Mutating an antibody Fv against a bacterial carrier domain

Target, a bacterial carrier domain-containing protein: MMTDQAETKLQDIVRAALDLPRDADVTTARQTGLEAWDSLAHVSLMLAIESEFALSIDIADQIHLTSYPAIRHYLEEQGV

Starting Fv: VH: EVQLVESGGGLVQPGGSLRLSCAASGFTLGSYAVHWVRQAPGKGLEWVARISTYDGSTRYADSVKGRFTISADTSKNTAYLQMNSLRAEDTAVYYCAKRIRDSDSGTKLVWGQGTLVTVSS VL: DIQMTQSPSSLSASVGDRVTITCRASQDISYDLINYLAWYQQKPGKAPKLLIYWADRLQSGVPSRFSGSGSGTDFTLTISSLQPEDFATYYCQQTYEYPYTFGQGTKVEIK

Co-folded model of the target and the binder:
């Protein structure tokens, strides 16, 4: 699993990109269940993840990363 | 040219130690984990270990946990696998692998050529 | 650990044949509709080469005659028209959870 430090960074990024309160629990967040997670927010979220973790995420792959657990798993797979 | 090169393999007795190196050239170690994968002669592939170059976190296969240590030195652009308490079943070709950004193809997975470790009395 | 079982262990085929290789995981390796399954090709004396990731996504630079399908626990690699350079051993690997286990391999030989 991701380290506590890396996961805290991910949670902060998600809160910022989705304009959520700093104490929001994002660990179960899904695009389909959250109006704040619109197309523009999704692009911002993907850019922020790429910047923080120094990754390049193919646009075709980004459209499948539509939940916090999917993003977390992707980062584990990339070795974050 | 983008390349990973393993070195440090050789013949060692059971209980001995070896340190493998995985040197990167044509790119710098960055994010994307460095993995070690081994293949015993005539057998399939076995994942061994990985290190995050983001925060240095590590993962190991149960068969090597406690005996092998993966590390990275970004100043030398090299990852390492320290192998202690070697056993006959550790005999294999050891590959390192890493995904990198490629301007033509987005990303690609780069493998080294492998280095042979033989553990035999 | 997730066990990955490939079938067949070996096969012989002619140039131009359609070849299928199956891989079964001991548990569901999908999460949020992504199947964490990769396919590799390995030629004798060489490192493996990634062909397919996420079960059906073709790695850049891999010929379009290679394709992947399946979901959950059952996956297939297909070579639509076998070429002489496709003589190799093929491995599946799950990347759902560590340790990222491989199948035992399928050797494809040209008749």
């Amino acid at each position: 699993m991701m380290t506590d430090q890396a996961e805290t960074k991910l949670q902060d990024i998600v809160r910022a990109a989705l304009d959520l309160p700093r104490d929001a629990d994002v660990t179960t967040a899904r695009q389909t269940g959250l109006e704040a997670w619109d197309s523009l927010a999704h692009v911002s979220l993907m850019l922020a993840i790429e910047s923080e973790f120094a990754l390049s995420i193919d646009i075709a792959d980004q459209i499948h990363l539509t939940s916090y657990p999917a993003i977390r798993h992707y980062l584990e797979e990339q070795g974050v | 040219e983008v390349q990973l090169v393993e070195s440090g393999g050789g013949l060692v007795q059971p209980g001995g130690s070896l340190r493998l190196s995985c040197a990167a050239s044509g790119f710098t170690l960055g994010s994307y984990a460095v993995h070690w994968v081994r293949q015993a002669p005539g057998k399939g592939l076995e994942w061994v270990a990985r290190i995050s170059t983001y925060d240095g976190s590590t993962r190991y296969a149960d068969s090597v946990k406690g005996r092998f240590t993966i590390s990275a030195d970004t100043s030398k652009n090299t990852a390492y696998l320290q192998m202690n308490s070697l056993r006959a079943e550790d005999t294999a070709v050891y590959y390192c692998a890493k995904r990198i950004r490629d301007s033509d193809s987005g990303t690609k997975l780069v493998w080294g050529q492998g280095t042979l470790v033989t553990v035999s009395s | 650990d997730i066990q990955m079982t490939q079938s067949p262990s070996s096969l012989s085929a002619s140039v131009g044949d359609r070849v299928t290789i199956t891989c079964r995981a001991s548990q569901d390796i999908s999460y949020d509709l992504i199947n964490y399954l990769a396919w590799y090709q390995q030629k004798p004396g060489k490192a493996p080469k990634l062909l397919i990731y996420w079960a059906d996504r073709l790695q850049s630079g891999v010929p379009s005659r290679f394709s992947g399908s399946g979901s959950g626990t059952d996956f297939t690699l297909t070579i639509s028209s076998l070429q002489p350079e496709d003589f190799a051993t093929y491995y599946c690997q799950q990347t759902y959870e560590y340790p990222y286990t491989f199948g035992q391999g399928t050797k494809v030989e040209i008749k």

The site spanned the target's N-terminus, the stretch from E52 to S67, and the C-terminal helix and tail through V80. Antibody residues carry the prefix H: or L: and are numbered sequentially along each chain; unprefixed residues belong to the target. All structures and binding effects here were computed, not measured.

Round 1 combined H:S31V and H:Y32H in CDR-H1 with H:Y54L in CDR-H2. H:S31 had hydrogen-bonded to the F53 and A54 backbone, H:Y32 had touched L55, S56 and Q78, and H:Y54 had rested on A6, F53 and V80 while bonding to E52. The variant ranked worse than the start, which remained the working design. Valine lost the serine's bonds, histidine bonded to F53 instead of S56, and leucine reached only Q5 and A6, probably covering too little of the nonpolar patch.

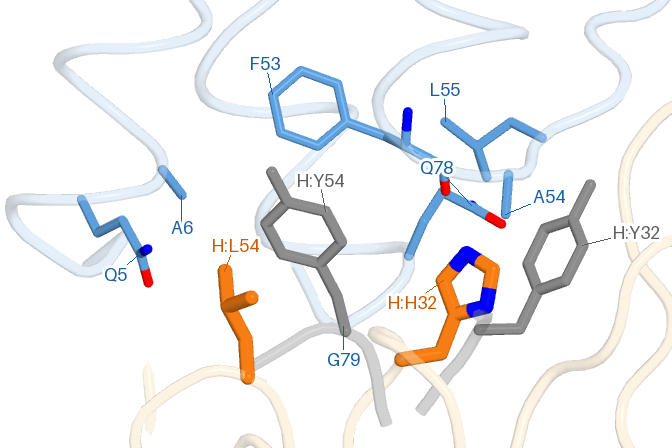
H:Y32H and H:Y54L near A6, F53, L55 and Q78, with old side chains gray, new ones orange and target residues blue. Only one of the repeated predictions is pictured each time, with dashes for its possible hydrogen bonds; the discussion ignores those that don't recur across predictions.

Round 2 tried H:S31M with L:D32F in CDR-L1 and L:Y98R in CDR-L3. Besides the serine's backbone bonds, L:D32 had supplied a salt bridge to R30 and a bond to S67, and L:Y98 a bond to the E76 backbone. Predicted affinity was far lower, and no reliable pose emerged. Replacing two polar anchors with hydrophobic groups may have been responsible.

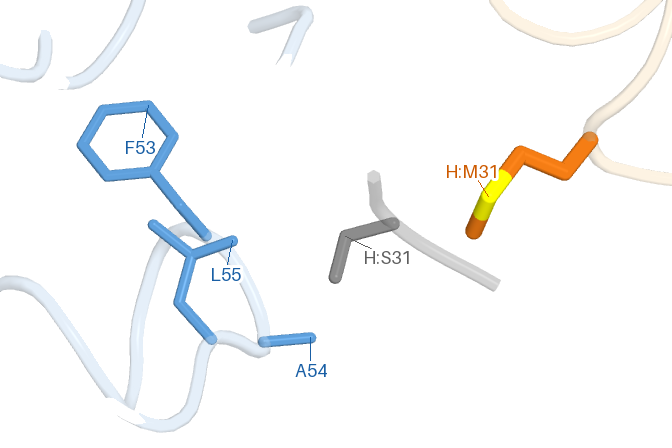
H:S31M overlaid on the earlier pose beside F53, A54 and L55.

Round 3 made H:Y32F, H:S57L and L:Y96F. H:Y32 had bonded to the S56 backbone, H:S57 in CDR-H2 had grazed T3, and L:Y96 had bonded to H73 through its own backbone. The set was predicted to be harmful. H:F32 kept its packing but lost the bond, while H:L57 and L:F96 added packing on T3 and H73. The missing hydroxyl may have mattered in this setting, though it was not tested alone.

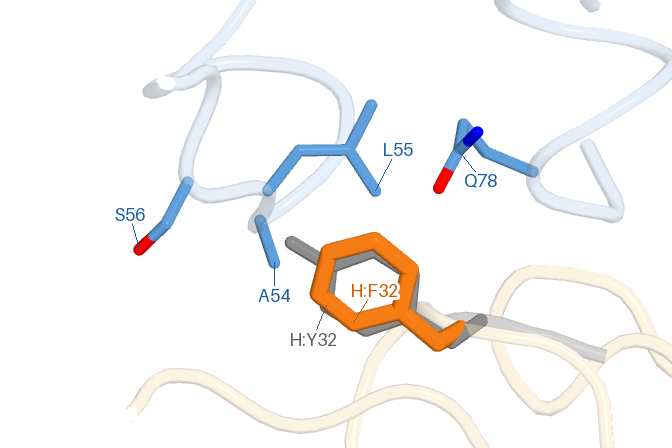
H:Y32F beside L55, S56 and Q78.

Round 4 introduced H:S31A, L:D32S and L:I34F, at positions that had contacted F53 and A54, R30 and S67, and H64, respectively. This ranked far worse, and the complex could not be placed with confidence. As in round 2, a hydroxyl and the charge facing R30 disappeared together, a plausible shared cause.

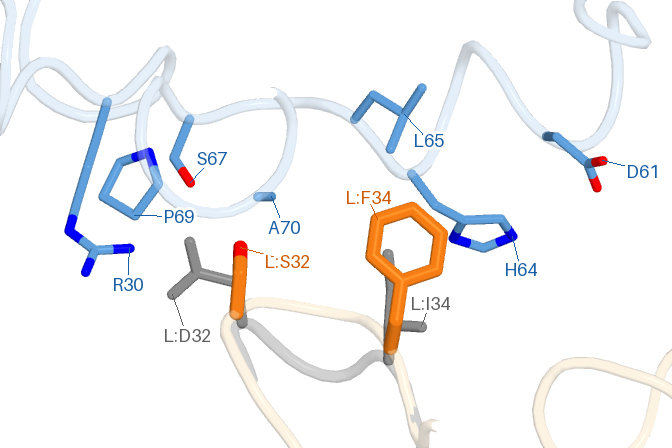
L:D32S and L:I34F overlaid on the earlier pose near R30, H64 and S67.

Round 5 paired H:Y54I, at the A6/F53/V80 patch, with L:Y36D in CDR-L1, where tyrosine had lain against H73 and E77. The pair was expected to reduce affinity sharply and gave no dependable pose. Two aromatic surfaces were gone, and aspartate would likely be repelled by E77.

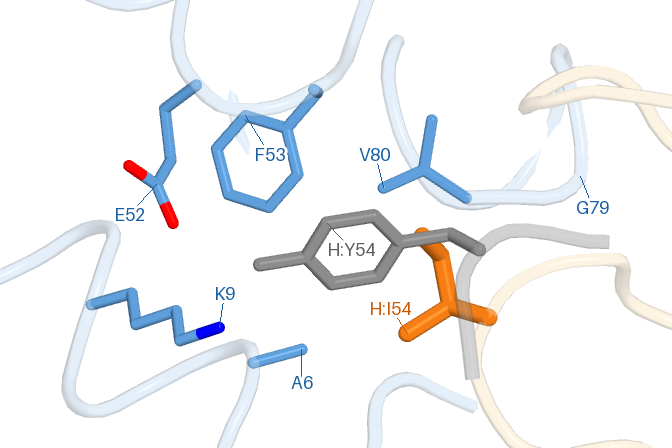
H:Y54I near A6, E52, F53 and V80.

Round 6 tested H:Y32R and H:A33Y. The tyrosine had leaned on L55 and Q78; the alanine had sat against G79, sharing a backbone bond with Q78. Predicted affinity fell steeply, leaving the binding geometry uncertain. So close a backbone approach may leave no room for a ring at H:33.

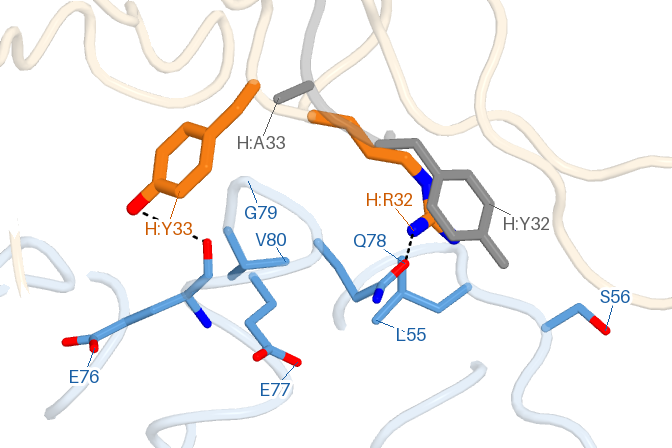
H:Y32R and H:A33Y near L55, Q78 and G79.

Round 7 brought together H:S52T, H:Y54L and L:T95I. H:S52 in CDR-H2 had bonded to the G79 backbone, H:Y54 had covered F53 and V80, and L:T95 in CDR-L3 had bonded to E77. The variant ranked far worse, without a credible pose. Isoleucine cannot donate a side-chain hydrogen bond to E77, which may have compounded the loss of the ring.

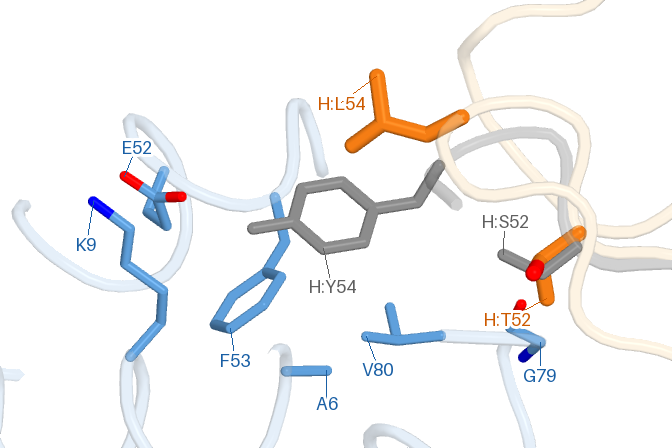
H:Y54L and H:S52T overlaid on the earlier pose near F53, G79 and V80.

Round 8 used H:S31I, at the serine facing F53 and A54, and H:R59F, at a CDR-H2 arginine that had bonded to the M1 backbone and paired with E76. Predicted affinity was lower. Isoleucine packed on F53 and A54 without bonding, and phenylalanine found no stable partner. Nonpolar bulk apparently did not make up for the polar links.

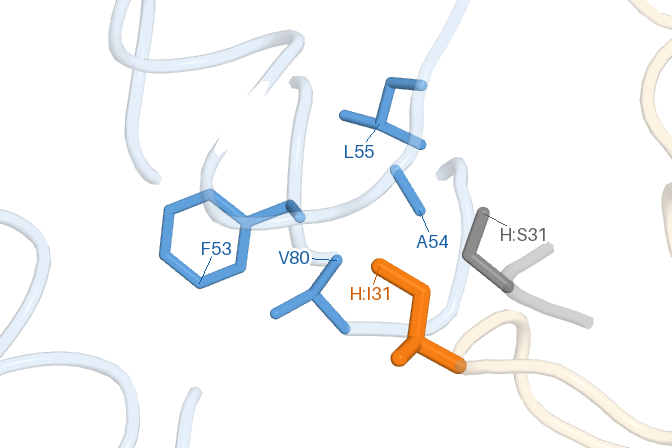
H:S31I beside F53 and A54.

Round 9 made H:D55F, H:R101G and L:T95P. H:D55 in CDR-H2 had bonded to T3, H:R101 in CDR-H3 had rested on S56, and L:T95 had held E77. The combination was predicted to be very harmful, and its pose was unresolved. Two hydrogen-bonding side chains were removed, and glycine and proline could also have disturbed their loops.

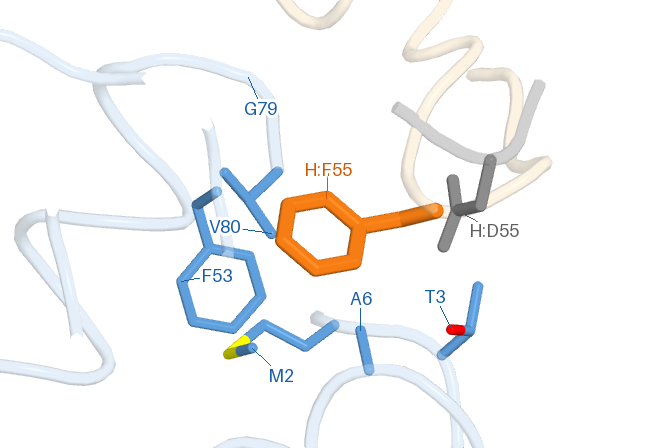
H:D55F overlaid on the earlier pose near T3 and A6.

Round 10 combined H:R101N, H:D102S and L:Y36F. H:R101 had packed on S56, H:D102 had lacked a steady contact, and L:Y36 had packed on H73 and E77. Predicted affinity was higher, and this became the working design. Asparagine bonded to the A54 and S56 backbone, H:S102 stayed free, and phenylalanine preserved the ring's contacts. A short polar residue seemed to suit the exposed target backbone, although no single mutation could be credited.

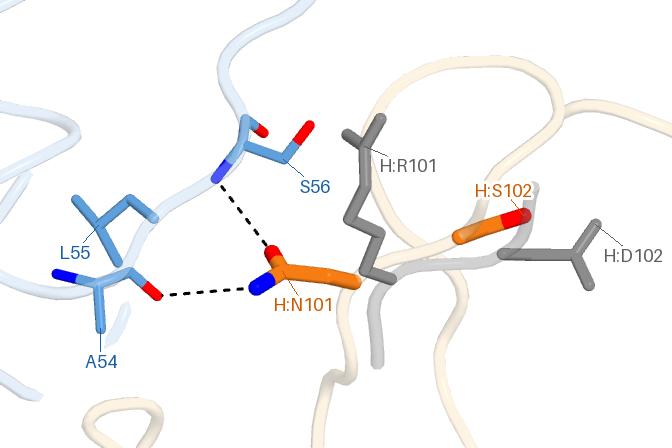
H:R101N and H:D102S beside A54, L55 and S56.

Round 11 tried H:Y32S, H:T107Q and L:R57A. H:Y32 had contacted L55, S56 and Q78, H:T107 in CDR-H3 had brushed S56, and L:R57 in CDR-L2 had engaged A60, D61 and H64. The set was predicted to be harmless but no better, and was not kept. The new residues made little or no contact. However, H:K108 gained salt bridges to D58 and D61 and H:R99 packed on Q78, perhaps compensating.

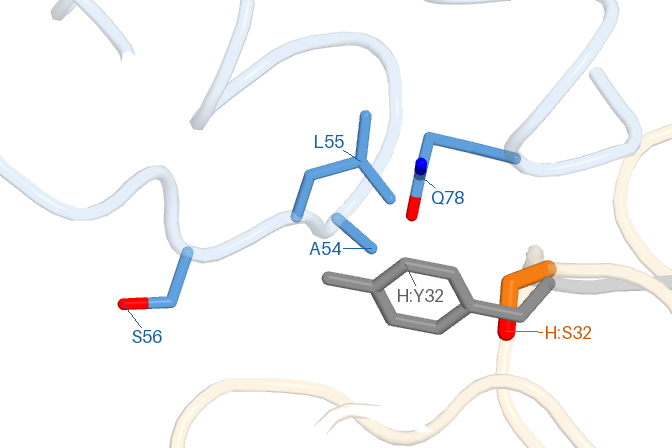
H:Y32S near L55, S56 and Q78.

Round 12 paired H:Y54T with L:R57Q, replacing the ring on A6, F53 and V80 and the arginine paired with D61. It ranked worse. Threonine lost hold of the target, glutamine only skimmed H64, and neighboring bonds to Q78 and G79 vanished. Since the arginine had been dispensable in round 11, the ring was the likelier loss.

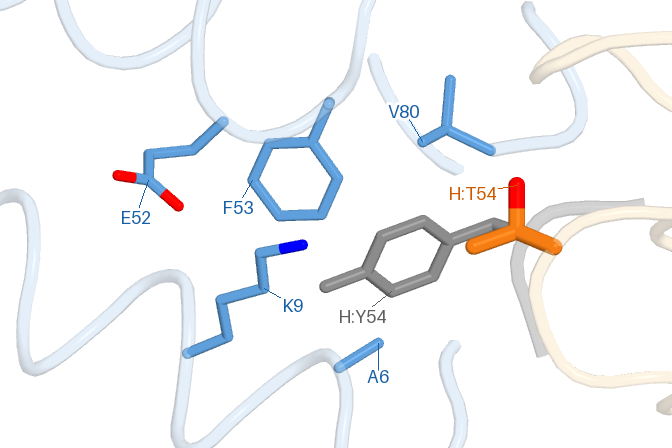
H:Y54T near A6, F53 and V80.

Round 13 placed three serines: H:L29S, H:N101S and H:T107S. H:L29 in CDR-H1 had made no lasting contact, H:N101 had bonded to A54 and S56, and H:T107 had hardly reached S56. These were expected to enhance affinity and were carried forward. H:S101 kept the S56 bond and packed on Q78, while the other two stayed off the target and H:Y32 lost its contacts. The smaller side chains may have let the loops resettle, but the contacts did not clearly explain the gain.

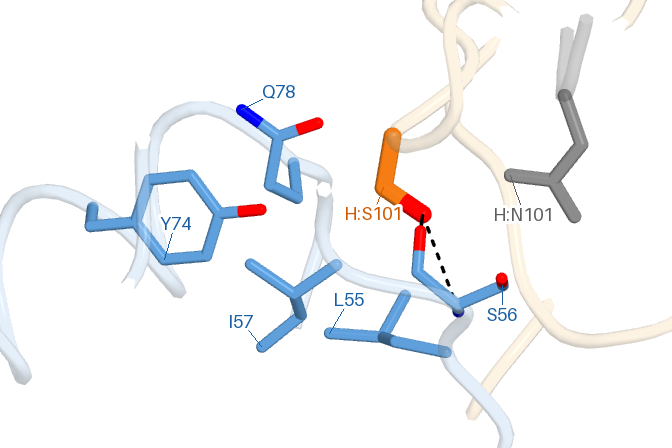
H:N101S near S56 and Q78, with the old binder overlaid on the new pose.

Round 14 tested H:Y54W and L:Y31E. H:Y54 had bonded to E52 and packed on F53 and V80; L:Y31 in CDR-L1 had lain along P69, A70 and H73. The pair was predicted to be helpful and joined the working design. Tryptophan gave up the E52 bond but spread across Q5, A6, K9, F53 and V80, while glutamate retained the tyrosine's partners. The broader ring was a likely contributor, consistent with the poorer showing of every variant with a smaller residue there.

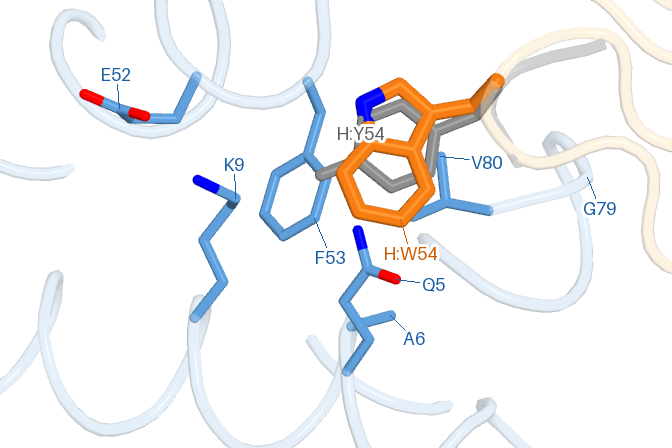
H:Y54W among Q5, A6, K9, F53 and V80.

Round 15 made L:F36H, L:R57Y and L:Y100N. L:F36 had packed on H73, Y74 and E77, L:R57 had engaged A60, D61 and H64, and L:Y100 in CDR-L3 had rested on E77. Predicted affinity was much lower, so the mutations were dropped. Histidine retained only H73, tyrosine only H64, and asparagine nothing. Stripping aromatic cover from around E77 probably contributed.

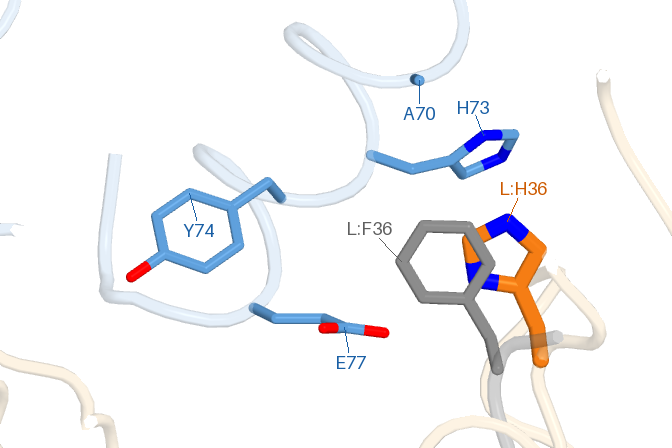
L:F36H beside H73, Y74 and E77.

Round 16 introduced H:S102R, H:S103Y and L:L33Y. In CDR-H3, H:S102 had by now formed a backbone bond with S56 and H:S103 had bonded to D58; L:L33 had packed on H64. The variant ranked far worse and was discarded. Both new heavy-chain residues merely grazed S56, and L:Y33 left H64. Bulky side chains probably kept CDR-H3 from lying against the target backbone.

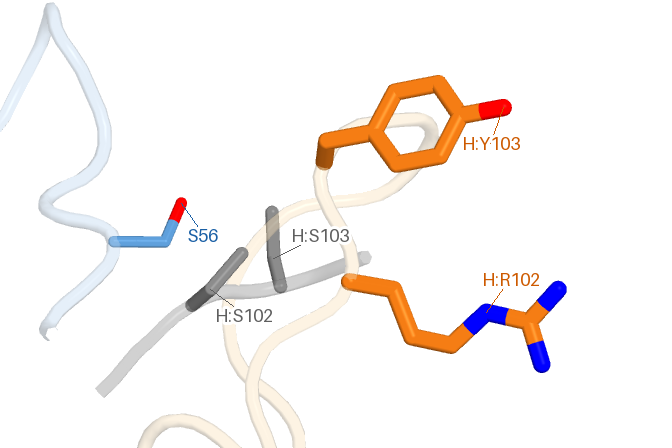
H:S103Y and H:S102R near S56, with the old binder overlaid on the new pose.

The round 14 design was the best overall and ranked far better than the start, with a confidently modelled interface. It carried H:L29S, H:Y54W, H:R101S, H:D102S, H:T107S, L:Y31E and L:Y36F.

Final Fv: VH: EVQLVESGGGLVQPGGSLRLSCAASGFTSGSYAVHWVRQAPGKGLEWVARISTWDGSTRYADSVKGRFTISADTSKNTAYLQMNSLRAEDTAVYYCAKRISSSDSGSKLVWGQGTLVTVSS VL: DIQMTQSPSSLSASVGDRVTITCRASQDISEDLINFLAWYQQKPGKAPKLLIYWADRLQSGVPSRFSGSGSGTDFTLTISSLQPEDFATYYCQQTYEYPYTFGQGTKVEIK

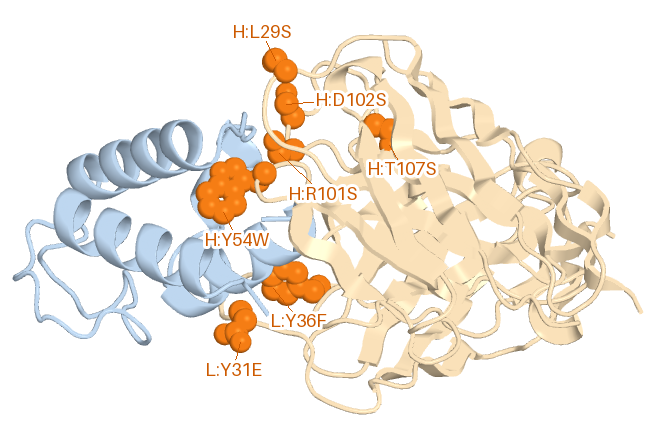
The final complex, with the target pale blue, the binder pale orange and mutated side chains as orange spheres.

Although mutations were always tested in groups, the predictions favored two aromatic anchors: a broad ring at H:54 over A6, F53 and V80, and a nonpolar ring at L:36 against H73, Y74 and E77. Along the target's A54 to D58 stretch, they favored small polar residues, with serines at H:31 and H:101 to H:103. The best design also kept complementary charges, with H:R50 and H:R59 at E76, H:K108 at D58 and D61, and L:D32 at R30, plus hydrogen bonds from L:T95 and L:W54 to E77. H:Y32 and L:R57 appeared replaceable in at least one setting. The predictions argued against shrinking H:54, placing aspartate or histidine at L:36, crowding H:33 or H:102 and H:103, and trading the polar anchors at H:31, H:55, H:59, L:32 and L:95 for hydrophobic side chains.